# Side-chain changes in a minibinder against a HicA-family toxin

The binder covered a surface of strands, loops and one helix on a HicA-family addiction module toxin from unclassified Theionarchaea. This surface was rich in lysine, arginine and histidine, with isoleucines and prolines among them. All structures and binding effects described here were computed, and none was measured.

Target sequence: MGAVKSVSGNDIIKKLTKIGFRFVKQRGCHVKLKRTTSEGTIIVIVPLHKDLPDGTLHSISRQAGLPFKEFEKLFNKN

Starting binder, 78 residues: MSYLEQALRSRRIARRNKDGYAAQDAFVNVLKYLDDADDFEAAKRISLRLLRLLIRDNPDNLDLVAQIRRSIADIEAE

Folding the sequences together gives this model.
Amino acid sequence: MGAVKSVSGNDIIKKLTKIGFRFVKQRGCHVKLKRTTSEGTIIVIVPLHKDLPDGTLHSISRQAGLPFKEFEKLFNKN
Amino acid sequence: MSYLEQALRSRRIARRNKDGYAAQDAFVNVLKYLDDADDFEAAKRISLRLLRLLIRDNPDNLDLVAQIRRSIADIEAE
Repeated sequence: MGAVKSVSGNDIIKKLTKIGFRFVKQRGCHVKLKRTTSEGTIIVIVPLHKDLPDGTLHSISRQAGLPFKEFEKLFNKN
Repeated sequence: MSYLEQALRSRRIARRNKDGYAAQDAFVNVLKYLDDADDFEAAKRISLRLLRLLIRDNPDNLDLVAQIRRSIADIEAE
């Protein structure tokens, strides 16, 4: 189950921004986000189109440093 | 390890294990390499070559191929 069934790049950007990522730049249909931590800098590339495939969602989760289960929680409404 | 080295490593893993997640990681690391480069024109040439190799390596991964083709078009327009 999960919010990932119909997740867009814009949805992801909104949620990542709430947890401390900030916009860096956009190249075509890809947005670069950055979060600075005491451990270093985390860079995430997010495609802007709708209905992101599962492989892309897992990639974004890995880039963000989140276990996929925690990444899914960003989109769950409970 | 640099983003270019990470892209090359992920590509080798994807080819060896037929691993779609590793192929996605290689793609993302090429994009990060290009964004971080001091010499954009040199990095552009290397990035485009690697992106085309990733398409060749992964012809049946239609979602990845579509993403890569879109990125190539965006990069070439820059």

Helices 2 and 4 of the binder supplied most of the contacts. Each design was built from the best one so far, called the working design, and compared with it. Residues belong to the binder unless marked as the target's.

## D35N and D74I

D35, in helix 2, formed salt bridges with target K25 and R27, while D74, in helix 4, touched target G28 and hydrogen-bonded to the C29 backbone. Computed binding fell sharply with D35N and D74I, and no reliable pose emerged. Neutral asparagine cannot form salt bridges, a plausible cause, although isoleucine may have contributed.

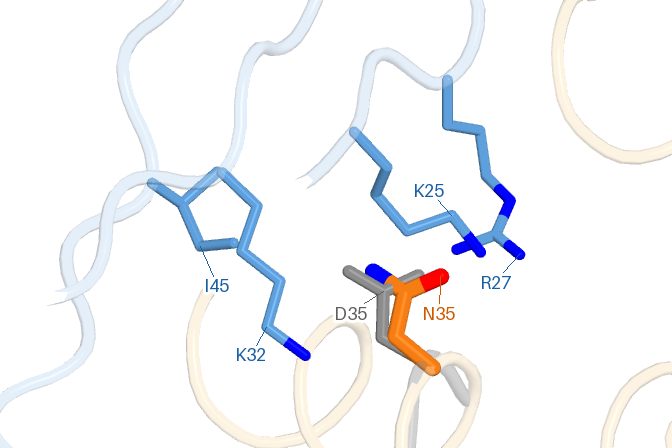
D35N (old side chain gray, new orange) laid onto the earlier pose, with target K25, R27, K32 and I45 in blue. Only one of the repeated predictions is pictured each time, with dashes for its possible hydrogen bonds; only those that persist from model to model count as bonds in the text.

## K32F and D74E

K32, in helix 2, lay against target I43, I45 and Q63 and hydrogen-bonded to the I43 backbone. K32F, paired with D74E beside target G28, was computed to be highly unfavorable. The binder could not be placed confidently. Phenylalanine has no side-chain donor and may have been too bulky.

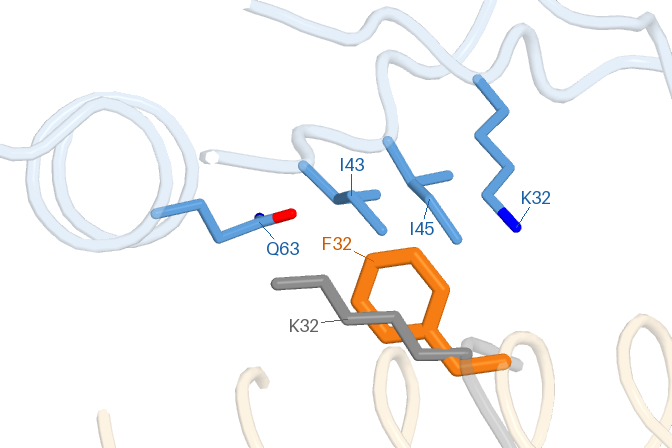
K32F with target K32, I43, I45 and Q63.

## R70T and D74E

R70, in helix 4, rested on target C29 and H49. R70T, again with D74E, was predicted to be tolerated, leaving the working design in place. T70 made no lasting contact, while E74 preserved the aspartate's interactions. Arginine thus seemed dispensable, and K32F became the likelier cause of the preceding loss.

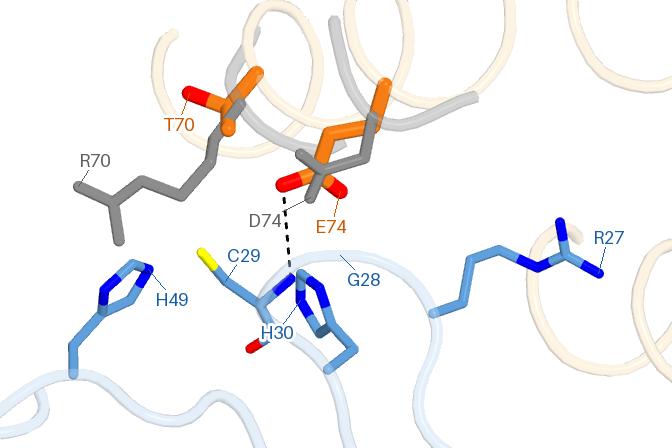
R70T and D74E with target G28, C29 and H49.

## V30I and Q67E

V30, in helix 2, had no steady target contact, and Q67, in helix 4, hydrogen-bonded to target T56. Computed binding went up with V30I and Q67E, and both were carried forward. I30 stayed off the interface. E67 lay against target P47 and, in later models, hydrogen-bonded to target H30 and H49. A carboxylate may suit these histidines, though its effect was not isolated.

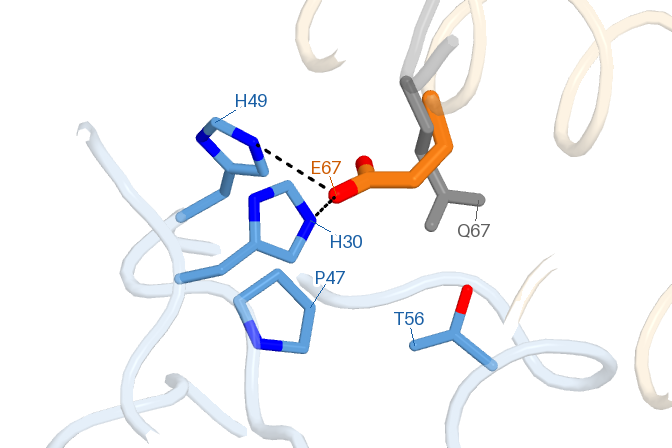
Q67E with target H30, P47, H49 and T56.

## K18G and D38E

K18 and D38 sat in loops, neither consistently touching the target. K18G with D38E was superior by the score and became the working design. The new residues also stayed clear, so contacts did not explain the gain. Removing a positive charge might help against a basic target.

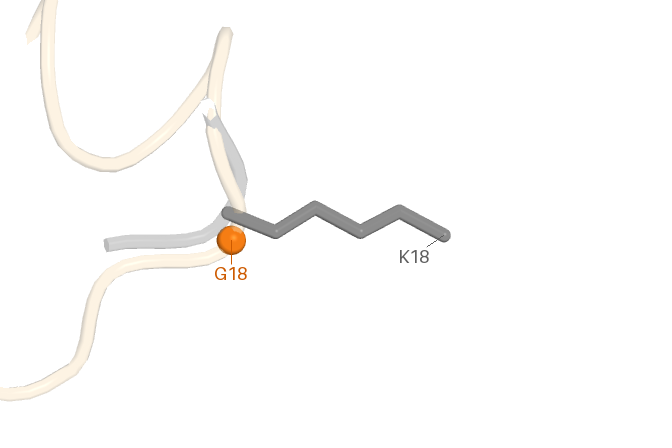
K18G, with no target residue close enough to draw.

## D63E and E78L

D63, in helix 4, touched target P53, and the terminal E78 formed a salt bridge with target R27. Together, D63E and E78L were predicted to weaken binding greatly. Both residues kept their neighbors, but the bridge vanished, as did several helix 2 contacts. Losing an acidic partner for target R27 was a likely contributor.

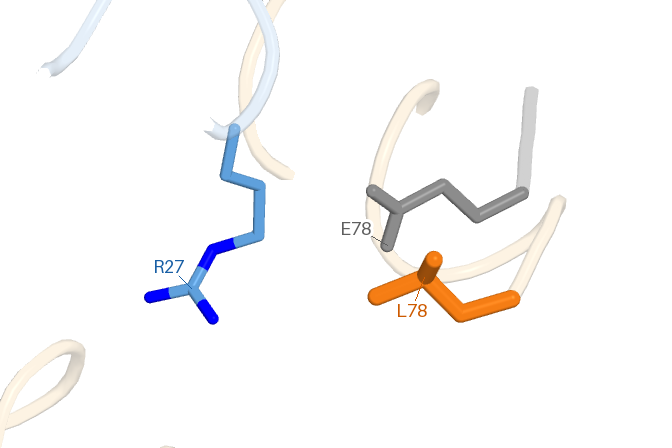
E78L with target R27.

## L31K and D63A

L31, in helix 2, nestled against target H30 and I45, and D63 bordered target P53. L31K with D63A was far inferior by the score. A63 still reached the proline, but K31 lost the histidine, and L34 left target R27. A positive charge probably fitted this partly nonpolar site poorly.

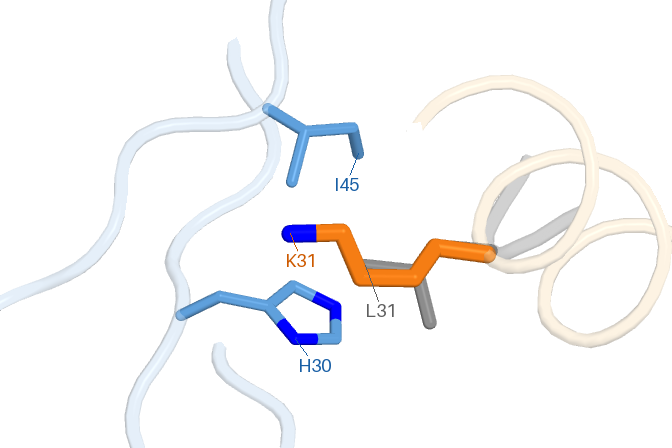
L31K with target H30 and I45.

## D25Q and F40G

D25, in helix 2, formed a salt bridge with target R62, whereas F40, in helix 3, only grazed target R27. D25Q and F40G were predicted to be severely damaging, and gave no dependable pose. Glutamine removed the charge pairing, and glycine may have destabilized the binder's fold.

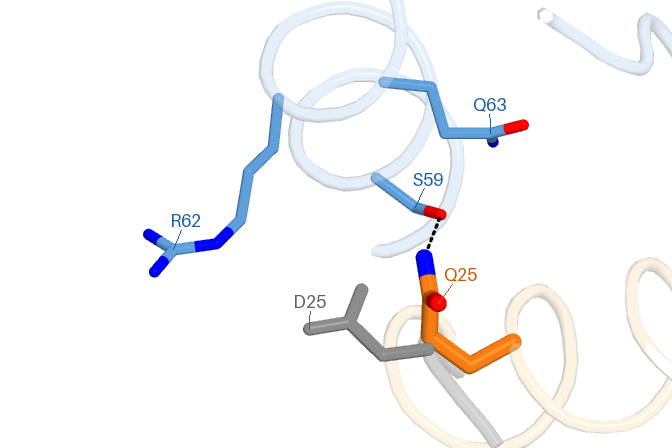
D25Q with target S59, R62 and Q63.

## K32Y and D74W

In the working design, K32 hydrogen-bonded to target Q63 and the I43 backbone, while D74 met target G28 and C29. With K32Y and D74W, computed binding dropped steeply. No convincing complex was obtained; either large ring could have crowded its site.

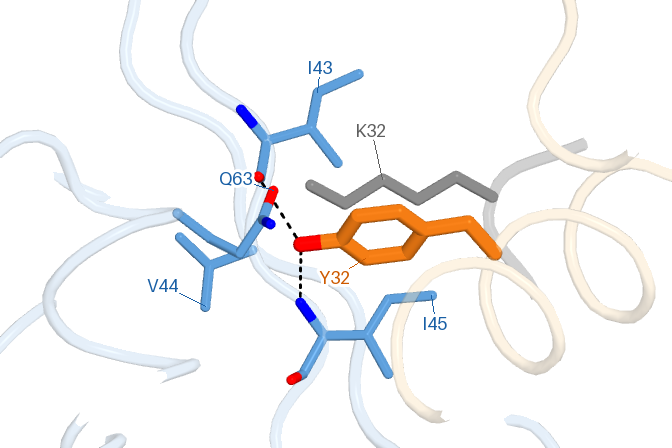
K32Y with target I43, V44, I45 and Q63.

## Y21F and Q24H

In helix 2, Y21 lay against target H58 and R62, hydrogen-bonding to the former and, through its backbone, the latter. Q24 touched target S59. Y21F with Q24H left computed binding essentially unchanged and was not adopted. F21 lost the bond to target H58, while H24 hydrogen-bonded to target T56 and touched P53 and G55. Either the tyrosine hydroxyl mattered little or histidine compensated.

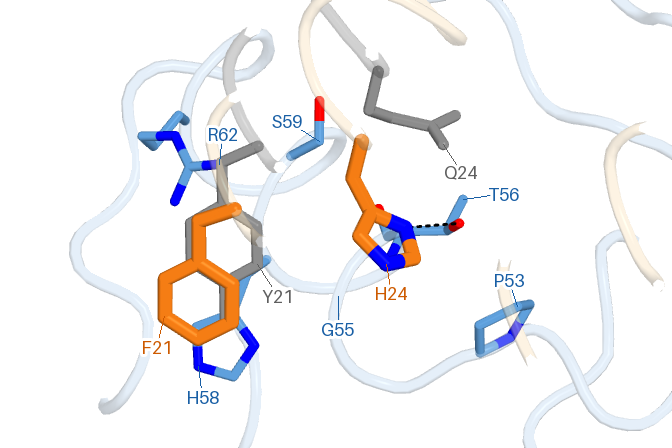
Y21F and Q24H with target P53, G55, T56, H58, S59 and R62.

## Y21D and D74L

Y21 covered target H58 and R62, and D74 bonded to the target C29 backbone. The combination of Y21D and D74L was computed to be strongly unfavorable. D21 gained a salt bridge with target R62 but abandoned H58, and L74 packed without hydrogen bonding. The new bridge may have been a poor exchange for an aromatic ring.

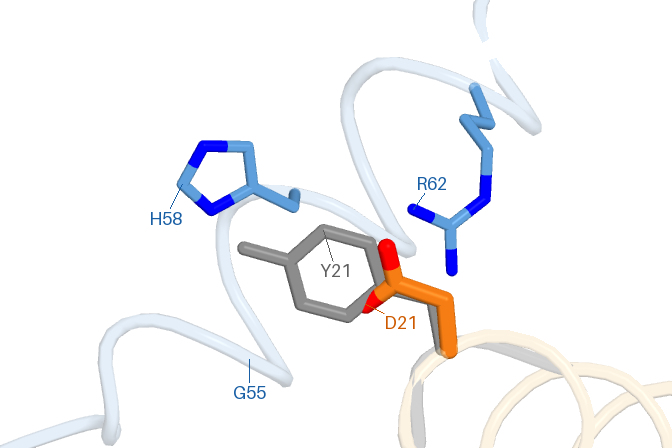
Y21D with target G55, H58 and R62.

## D35G and S71L

D35 paired with target K25 and R27, and S71, in helix 4, brushed target H30. D35G and S71L were predicted to weaken binding drastically, leaving the pose uncertain. As with D35N, loss of the carboxylate was the natural suspect, though glycine also destabilizes helices and leucine added bulk.

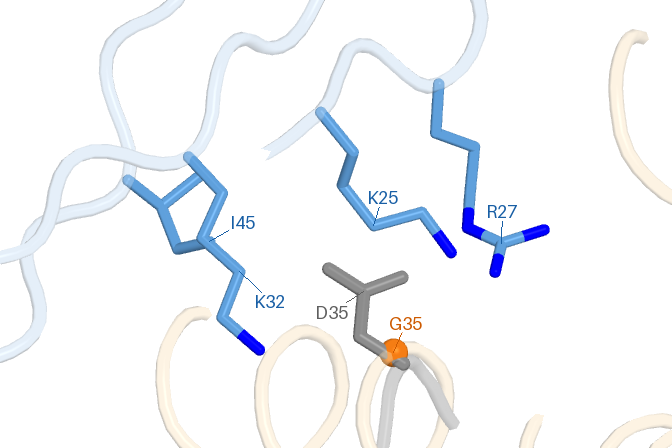
D35G laid onto the earlier pose, with target K25, R27, K32 and I45.

## Y3N and E67Q

Y3, in helix 1, scarcely reached target I43, while E67 hydrogen-bonded to target H30 and H49. Y3N with the reversion E67Q proved far inferior by the score. The pose shifted, N3 made no steady contact, and Q67 bonded instead to the backbone of target K50 and D51. Glutamate may have helped hold helix 4 at the histidines.

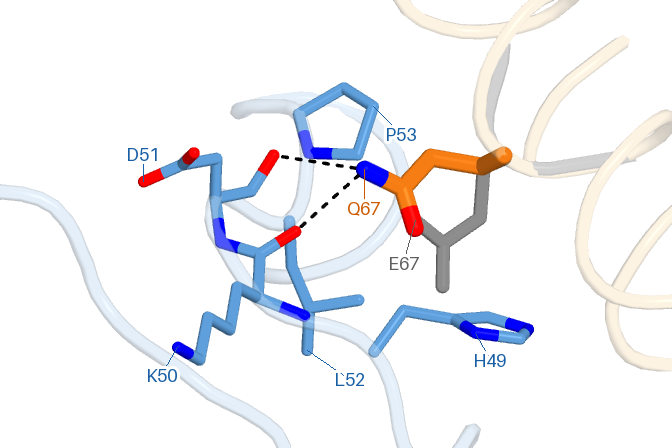
E67Q, with the old binder laid onto the new pose, near target H49, K50, D51, L52 and P53.

## D25Q and I75M

D25 was paired with target R62, and I75, in helix 4, made marginal contact with target R27. Computed binding went down heavily for D25Q with I75M, without a trustworthy pose. A second large loss alongside a different change strengthened the case for the salt bridge, without proving it.

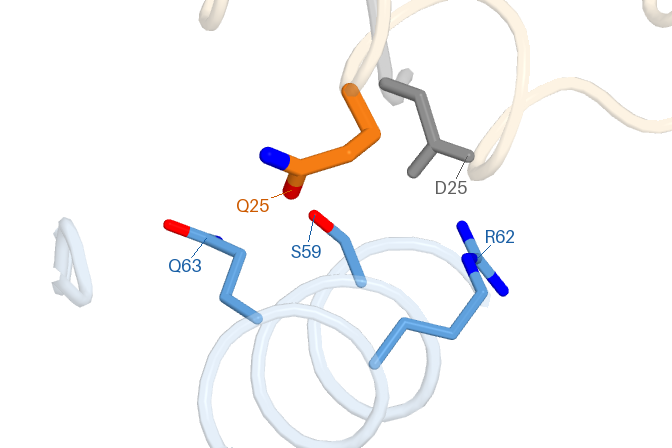
D25Q laid onto the earlier pose, with target S59, R62 and Q63.

## L31M and E67I

L31 touched target H30 and I45, and E67 bonded to target H30 and H49. L31M and E67I were predicted to be very damaging. Methionine kept leucine's contacts, whereas I67 rested on target H49 and P53 without hydrogen bonds. This pointed to the missing glutamate, for which new bonds from Q24 and S71 apparently could not compensate.

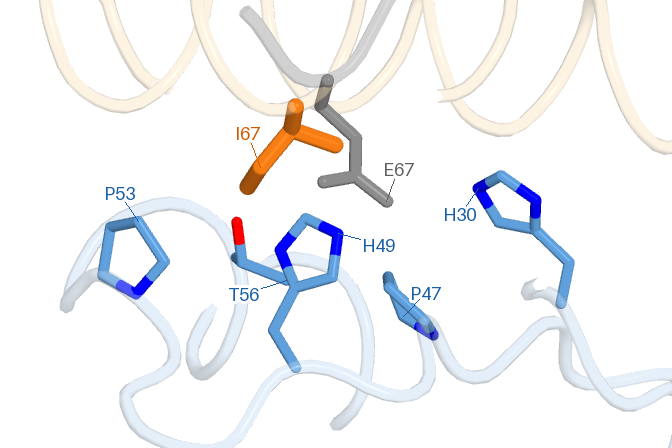
E67I with target H30, P47, H49, P53 and T56.

## L34Y and S71G

L34, in helix 2, leaned on target R27, and S71 lay at the edge of target H30. L34Y with S71G was computed to be unfavorable, though less so than the other losses. Both contacts persisted and offered no explanation; glycine may have loosened helix 4.

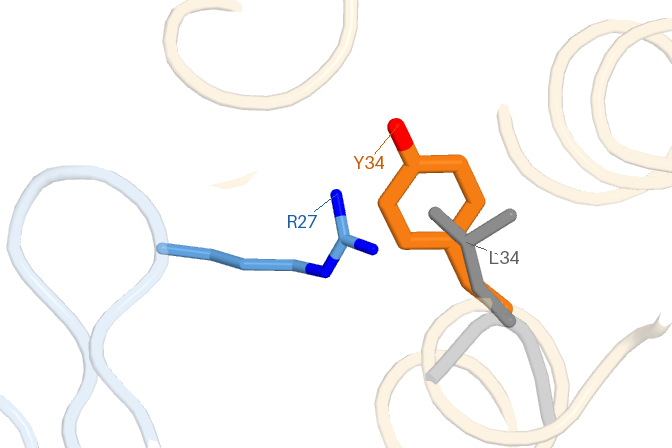
L34Y with target R27.

## Q24S and S71E

Q24 rested on target S59, and S71 hardly touched target H30. Q24S and S71E were predicted to weaken binding substantially. S24 met target G55 instead and E71 hydrogen-bonded to target H30, but Y21 lost its hold on target R62. That disturbance may have outweighed the added bond.

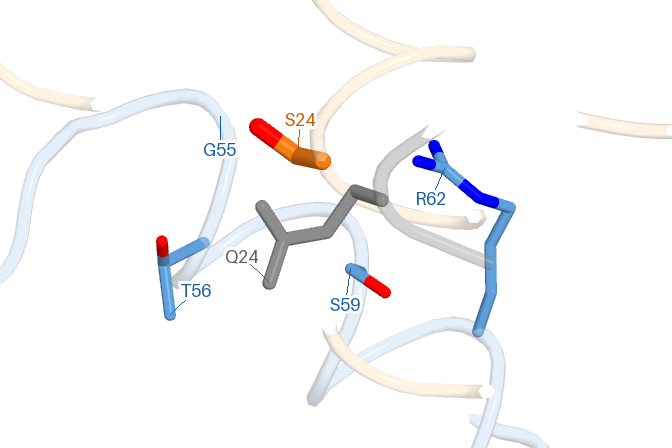
Q24S with target G55, T56, S59 and R62.

## K32F and L34A

K32 engaged target I43, I45 and Q63, and L34 flanked target R27. Computed binding declined greatly with K32F and L34A. The binder shifted: F32 lay among target K25, R27, H30 and their neighbors, A34 bonded to target R27 through its backbone, and Y21 left target H58. Extensive ring packing seemingly could not replace lysine's hydrogen bonds.

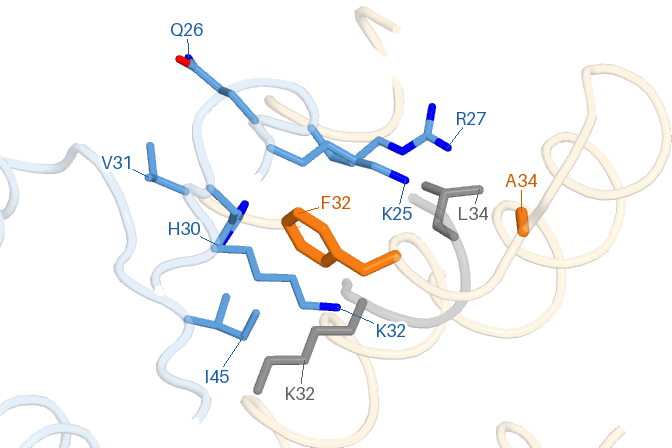
K32F and L34A, with the old binder laid onto the new pose, near target K25, R27, H30, K32 and I45.

## R70E and D74P

R70 now hydrogen-bonded to target H49, while D74 touched target G28 and bonded to the C29 backbone. R70E with D74P was predicted to be advantageous, and both changes were kept. E70 retained a bond to target H49 and touched C29. P74 stayed against target G28 without aspartate's bond, which therefore seemed inessential. Charge reversal probably suited the basic surface, but proline may have shared the credit.

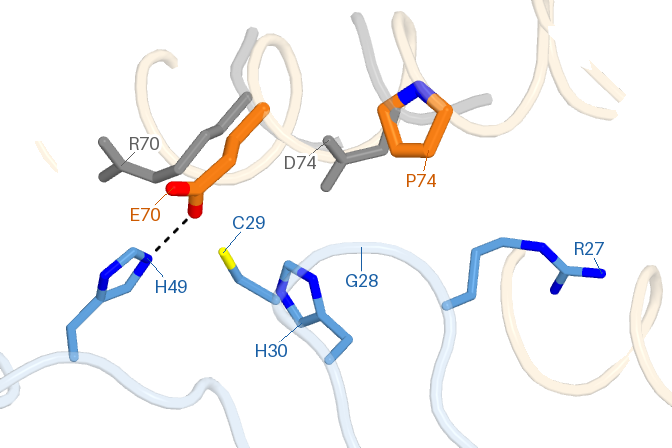
R70E and D74P with target R27, G28, C29, H30 and H49.

## What the target wants from a binder

The best design combined K18G, V30I, D38E, Q67E, R70E and D74P. It was far superior to the start by the score, with a confidently predicted interface.

Final binder: MSYLEQALRSRRIARRNGDGYAAQDAFVNILKYLDDAEDFEAAKRISLRLLRLLIRDNPDNLDLVAEIRESIAPIEAE

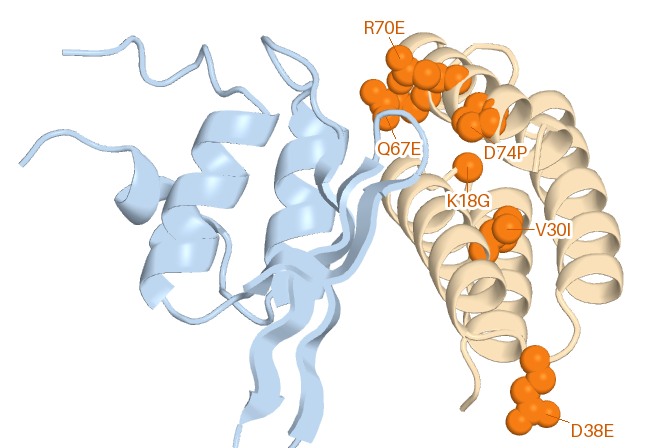
The final complex, target pale blue and binder pale orange, with side chains that differ from the start as orange spheres.

Because changes came in pairs, preferences at single positions remain inferences. The predictions favor acidic side chains facing the target's basic residues and histidines: D25 at target R62, D35 at target K25 and R27, E78 at target R27, E67 at target H30, and E70 at target H49. Between these, they favor an aromatic ring at 21, leucine at 31 and 34, and lysine at 32, whose slender chain can cross the target's isoleucines and donate hydrogen bonds. Position 24 accommodated glutamine or histidine, and 74 accommodated an acid or proline.

The predictions argue against neutralizing the acids at 25, 35, 67 and 78, placing a positive charge at 31, or putting rings at 32. Designs with large hydrophobic residues at 74 also fared poorly, though each carried another suspect change. Added contacts were no guarantee of better computed binding when established pairings were lost.